Side-chain replacements in a minibinder against Rv0637

The target was the UPF0336 protein Rv0637 from Mycobacterium tuberculosis.

Target sequence: MALKTDIRGMIWRYPDYFIVGREQCREFARAVKCDHPAFFSEEAAADLGYDALVAPLTFVTILAKYVQLDFFRHVDVGMETMQIVQVDQRFVFHKPVLAGDKLWARMDIHSVDERFGADIVVTRNLCTNDDGELVMEAYTTLMGQQGDGSARLKWDKESGQVIRTA

Starting binder sequence: GNELELYIFPFDPYDKYYGFNVVEVPNGKNGKISEKALEKLVKKAAKSYKKAFSKELLKALIPHYDPDDIRALALRLALAQ

Modelled complex:
Amino acid sequence: MALKTDIRGMIWRYPDYFIVGREQCREFARAVKCDHPAFFSEEAAADLGYDALVAPLTFVTILAKYVQLDFFRHVDVGMETMQIVQVDQRFVFHKPVLAGDKLWARMDIHSVDERFGADIVVTRNLCTNDDGELVMEAYTTLMGQQGDGSARLKWDKESGQVIRTA
Amino acid sequence: GNELELYIFPFDPYDKYYGFNVVEVPNGKNGKISEKALEKLVKKAAKSYKKAFSKELLKALIPHYDPDDIRALALRLALAQ
Repeated sequence: MALKTDIRGMIWRYPDYFIVGREQCREFARAVKCDHPAFFSEEAAADLGYDALVAPLTFVTILAKYVQLDFFRHVDVGMETMQIVQVDQRFVFHKPVLAGDKLWARMDIHSVDERFGADIVVTRNLCTNDDGELVMEAYTTLMGQQGDGSARLKWDKESGQVIRTA
Repeated sequence: GNELELYIFPFDPYDKYYGFNVVEVPNGKNGKISEKALEKLVKKAAKSYKKAFSKELLKALIPHYDPDDIRALALRLALAQ
């Protein structure tokens, strides 16, 4: 078993809420070069039927990251000796995410597979609003393997980015 | 359905935005993606996977997904290149 703790089926409730920041969304949109006016102007968002600025679709990866980081800070799977990378993410939006939204997150360990000396973990984040409505689901595929210097990408905690190592 | 799906593929260090290679899956009238749009998505995702991972790792990831999952299609295409 490559993981220090058997995490299969664990449920993790993030202990706090997120407010979708108006200026945070605008800065994110500029950084990823999302140019649609609905990300920057309440008037443009209203023309599309939204009551506030629309969060860029990729903005929610920030929420998924905070929940995962909180989990790994509290559940020791042996992260210090492993190279951990995010392989991909899949989001399912049931409702738009708007500036000012108050969101809660619950994560569960959707699957754990060991293949060819690596652990493949899928986390599922269920994001709800204050009315209890499901807003978004996020499925994150993570892969962990013991460090051997061959990985082309790795998570760099210091910069908060995934970097190419070769 | 009425749901919007979004896929984020592996980091591409030449991507100028936070190192994500983002591909949106558009919803059609009945929630179905056209074959043309699917092909474009699969090709884009395959480039991302190929840049990010060795062939050995691509092979390891494929069985994790259902055979008709967009990610499995992209991984197989990436492996074939």

All structures and binding effects described here were computed predictions, not measurements.

The first mutant put proline in place of Asp12, a binder loop residue with no lasting target contact. It ranked lower than its parent, the starting design. Proline made no steady contact either, while the binder's Tyr7 lost its hydrogen bond to target Arg90. A stiffer loop may have disturbed the preceding strand.

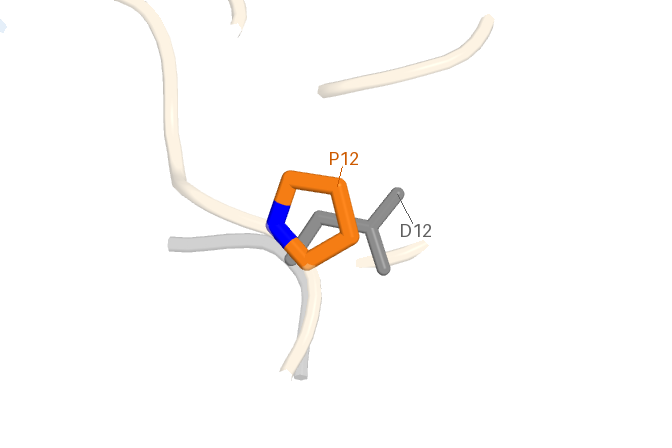
Proline in place of Asp12, with the old side chain gray and the new one orange; target residues, blue in close-ups, are too distant to appear. Only one of the repeated predictions is pictured each time, with dashes for its possible hydrogen bonds; the text goes by what most predictions agree on, which may be fewer bonds.

The second mutant had proline in place of Glu3, aspartate in place of Tyr17 and phenylalanine in place of His64. Glu3 had rested on target Val92 and His94, Tyr17 had grazed target Val32, and His64 had touched target Ile120 and hydrogen-bonded to Asp113. The ranking was essentially unchanged, and the parent stayed. Pro3 kept the same partners, while Phe64 lay against target Asp113, Ile120 and Val122. Added nonpolar contact perhaps offset the lost hydrogen bond.

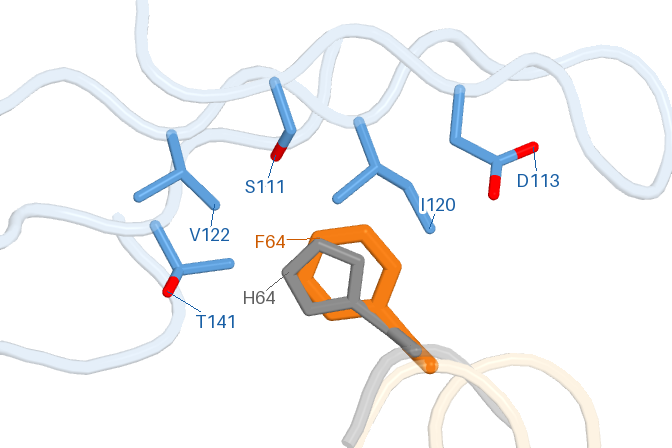
Phenylalanine in place of His64, with target Asp113, Ile120 and Val122.

Next came arginine in place of Tyr65, a binder loop residue hydrogen-bonded to target Asp88. The predicted effect was negative. Arginine formed a salt bridge with Asp88 and a hydrogen bond to target Thr141, but contacts elsewhere were rearranged, with binder Pro10 leaving target Val87. The new bonds may not have repaid the cost of desolvating and ordering a long, charged side chain.

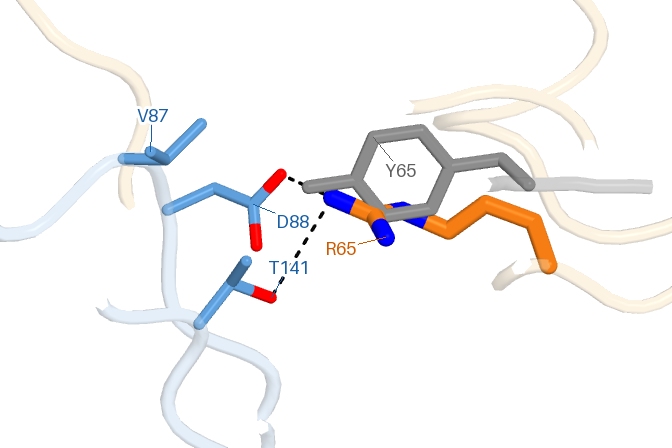
Arginine in place of Tyr65, with target Val87, Asp88 and Thr141.

Tryptophan in place of Ala60 enlarged a residue of the binder's second helix that sat against target Phe116. This mutant ranked about level with the parent and was not kept. The large ring still had only Phe116 as a partner, and gains and losses elsewhere may have cancelled.

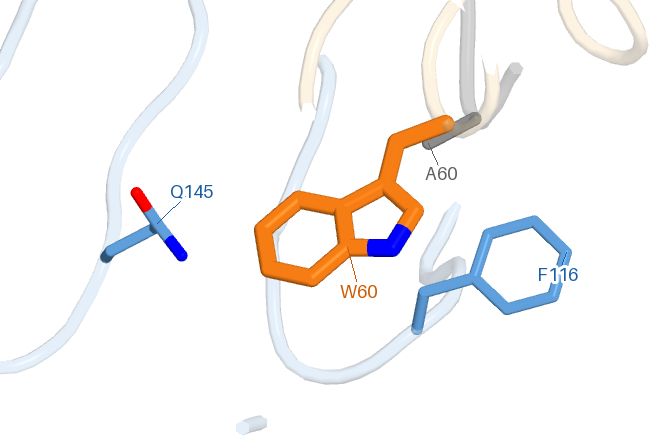
Tryptophan in place of Ala60, with target Phe116 and Gln145.

In the same helix, glutamate was put in place of the binder's Leu57, which had leaned on target Met143. The mutant ranked far higher and became the parent. Glu57 kept the Met143 contact and added a hydrogen bond to target Gln145. Binder Phe53 and Leu61 now reached Met143 too, and Leu61 also met target Ile120. Glutamate probably suited this spot because its methylene groups could lie against methionine while its carboxylate accepted a hydrogen bond from glutamine.

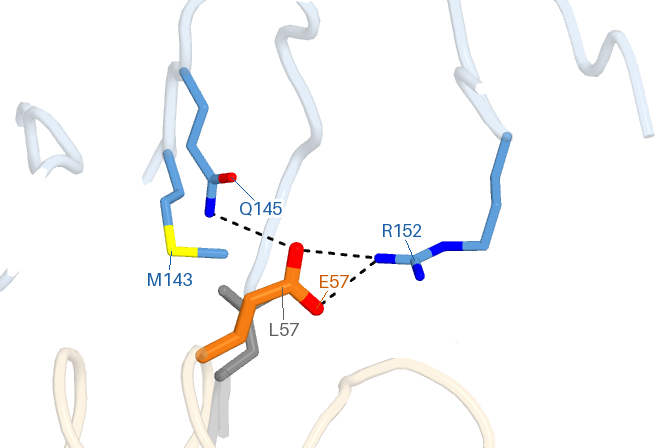
Glutamate in place of binder Leu57, with target Met143, Gln145 and Arg152.

The sixth mutant carried tyrosine in place of Phe9, tryptophan in place of Tyr17 and glutamate in place of Pro63. Phe9 had brushed target Val87 and Asp88, Tyr17 had grazed target Val32, and Pro63 had rested on target Arg115. The predicted effect was strongly negative. The binder shifted, with Tyr9 on target Thr61, Glu63 on target Phe116 and Trp17 without a steady partner. Binder Glu3 and Leu4 lost packing, suggesting a poorer seat for the first strand, though no single replacement could be blamed.

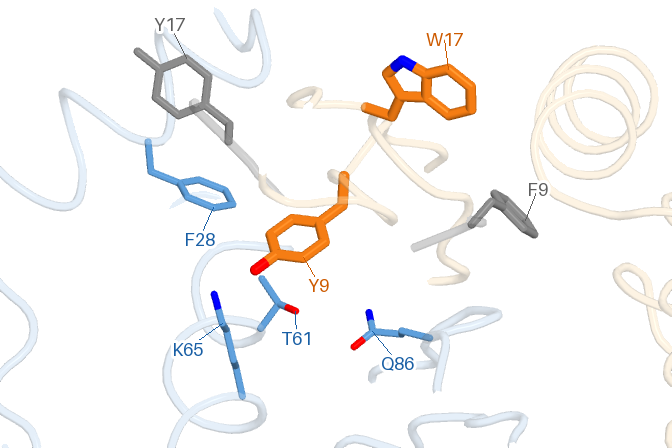
Tyrosine in place of Phe9 and tryptophan in place of Tyr17, with the old binder overlaid on the new pose beside target Phe28, Thr61, Lys65 and Gln86.

Another mutant combined glutamine in place of Tyr7, isoleucine in place of Pro10 and asparagine in place of Tyr65. On the target, the old residues had respectively lain against Arg90, skimmed Val87 and hydrogen-bonded to Asp88. It ranked far lower. The binder could not be placed reliably, so its new contacts were unknown. The shorter amides may have lacked the reach of the two tyrosines.

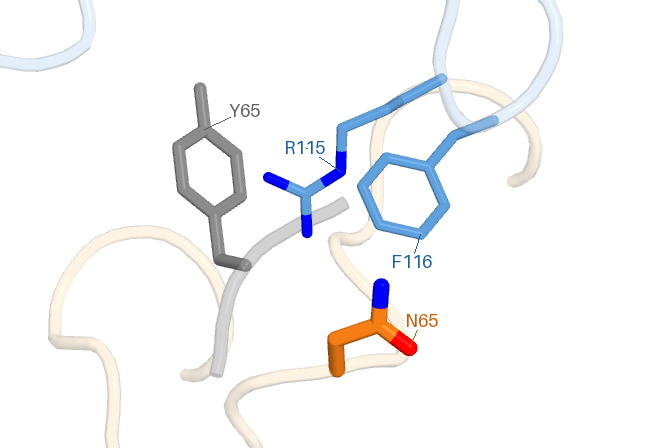
Asparagine in place of Tyr65, with the old binder overlaid on the new pose beside target Arg115 and Phe116.

Serine in place of Glu3, isoleucine in place of Tyr17 and aspartate in place of Tyr49 followed. Glu3 had contacted target Val92 and His94, Tyr17 had just reached target Val32, and Tyr49, in the first helix, had hydrogen-bonded to target Asp88. The predicted effect was large and negative, and no trustworthy binding arrangement emerged. One possible cause was the exchange of a hydrogen-bond donor for a negative charge near Asp88.

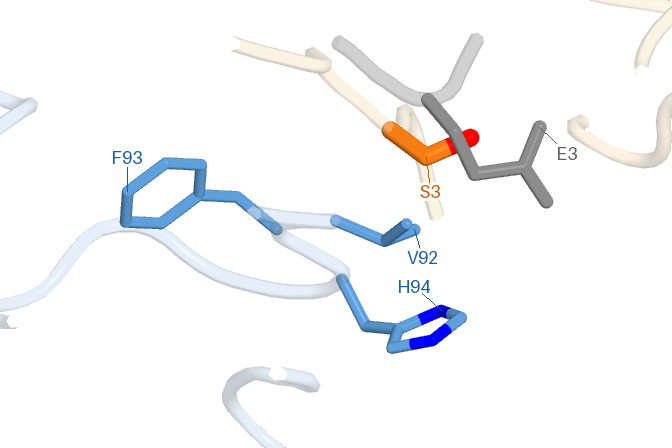
Serine in place of Glu3, with target Val92, Phe93 and His94.

The ninth mutant had lysine in place of Leu6, aspartate in place of Tyr7 and tryptophan in place of Phe53. Leu6 had nestled against target Leu57, Phe91 and Phe93, Tyr7 against target Arg90, and Phe53 against target Val85, Val87 and Met143. It ranked far lower than the parent, with its position on the target uncertain. A charge facing nonpolar residues was a plausible cause, as was crowding by tryptophan.

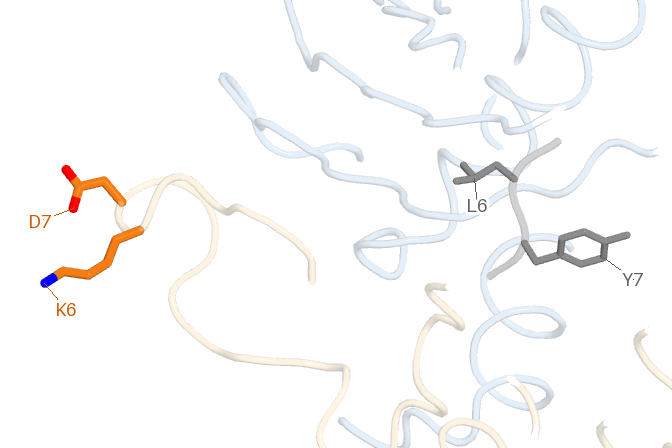
Lysine in place of Leu6 and aspartate in place of Tyr7, with the old binder overlaid on the new pose and no target residue near enough to draw.

Then came isoleucine in place of Glu5, aspartate in place of Tyr17 and glutamate in place of Lys59. Glu5, on the first strand, had formed a salt bridge with target Arg90, while the other two had only brushed target Val32 and Phe116, respectively. The predicted effect was positive, and all three passed into the new parent. Ile5 lay on target Val92, Asp17 had no steady partner, and Glu59 remained marginal. Binder Tyr7 regained a hydrogen bond to Arg90. Isoleucine's preference for strands may have helped, although its contribution was not isolated.

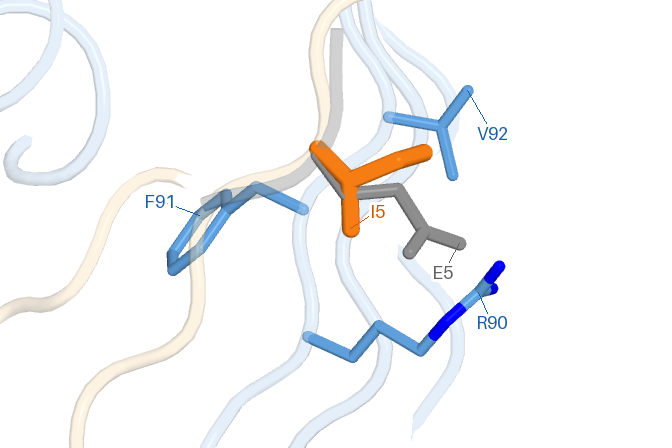
Isoleucine in place of Glu5, with target Arg90, Phe91 and Val92.

Methionine in place of Leu61 altered a second-helix residue that touched target Val87, Ile120 and Met143. This mutant ranked lower. Methionine retained only Val87, which suggested that branched leucine filled the nonpolar patch better than a flexible, unbranched chain.

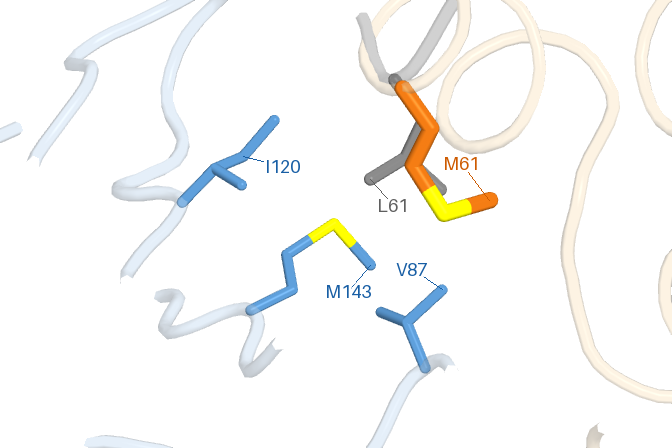
Methionine in place of Leu61, with target Val87, Ile120 and Met143.

The twelfth mutant put valine in place of Leu6, aspartate in place of Pro63 and glutamate in place of Arg71. Leu6 had contacted target Phe91 and Phe93, and Pro63 target Arg115. Arg71, in the third helix, had formed a salt bridge with target Asp88 while lying near the like charge of target Arg90. The predicted effect was negative. Val6 kept both aromatic partners, and Asp63 made a backbone hydrogen bond with Arg115. Glu71, however, set a negative charge beside Asp88, the likeliest source of the penalty.

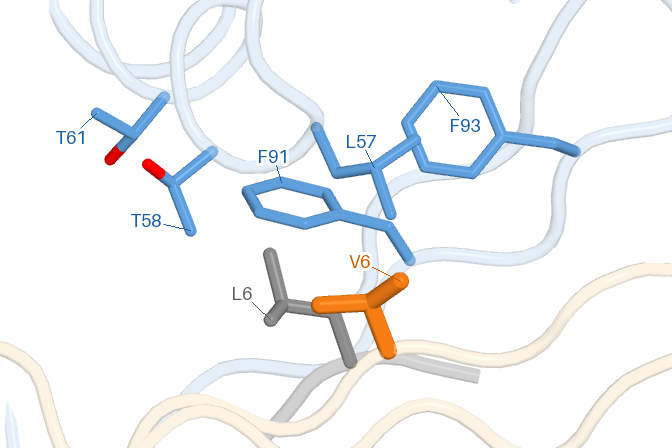
Valine in place of Leu6, with target Leu57, Phe91 and Phe93.

Valine in place of Leu6 and glutamate in place of Arg71 were then combined with alanine in place of Leu41, a first-helix residue without steady target contact. The mutant ranked lower than the parent. The binder shifted, and the backbone hydrogen bond at position 6 moved from target Phe91 to Gln89. Glu71 paired with target Arg90 but remained near Asp88. The slipped strand and the charge repulsion probably outweighed the new salt bridge.

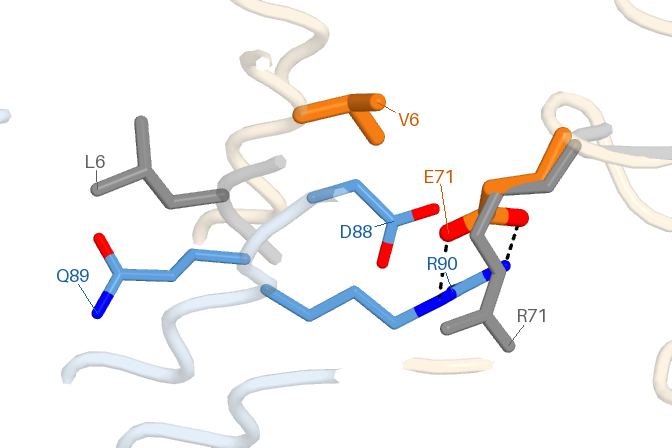
Valine in place of Leu6 and glutamate in place of Arg71, with the old binder overlaid on the new pose beside target Asp88, Gln89 and Arg90.

The fourteenth mutant had tyrosine in place of Val22, alanine in place of Leu41 and aspartate in place of Pro63. Val22, on the second strand, had touched target Thr58, Leu41 had lacked a target partner, and Pro63 had rested on target Arg115. It ranked slightly higher and was kept. Tyr22 stayed on Thr58, now joined by binder Phe20, while Ala41 made no steady contact and Asp63 scarcely reached Arg115. Fuller packing around Thr58 may have supplied the small gain. That Ala41 and Asp63 were tolerated here pointed to Val6, Glu71 or both as the trouble in the preceding two mutants.

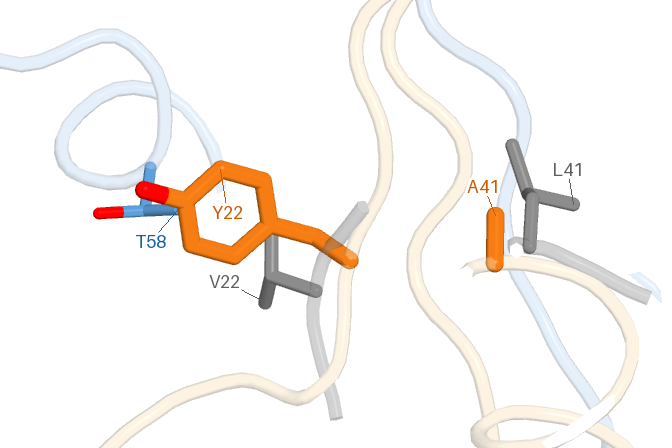
Tyrosine in place of Val22 and alanine in place of Leu41, with target Thr58.

This mutant was the best overall and ranked far higher than the start, carrying Ile5, Asp17, Tyr22, Ala41, Glu57, Glu59 and Asp63.

Its sequence: GNELILYIFPFDPYDKDYGFNYVEVPNGKNGKISEKALEKAVKKAAKSYKKAFSKEELEALIDHYDPDDIRALALRLALAQ

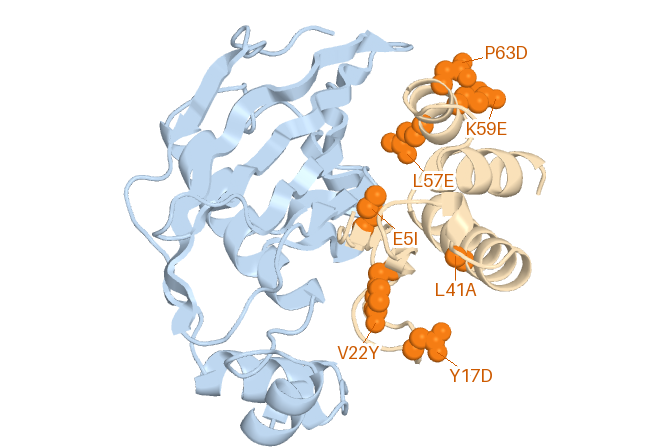
The whole final complex, with the target pale blue, the binder pale orange and side chains that differ from the start as orange spheres.

The predictions favored a binder whose Leu4, Leu6 and Ile8 paired through the backbone with target Phe93, Phe91 and Gln89, their nonpolar side chains covering the surface around target Leu57 and Phe91. They also favored binder Phe53 and Leu61 on the hydrophobic patch around target Val87 and Met143. The clearest single gain came from glutamate at binder position 57, reaching target Gln145. Target Asp88 was best served by binder Tyr49, Tyr65 and Arg71, and target Arg90 by binder Tyr7. Binder Ile5 and Tyr22 were favored only as parts of combinations.

The predictions argued against proline at binder position 12, methionine at 61 and arginine at 65, and showed no benefit from tryptophan at 60. Less certainly, because those replacements came in groups, they disfavored charges at binder positions 6 and 7 and acidic side chains facing target Asp88.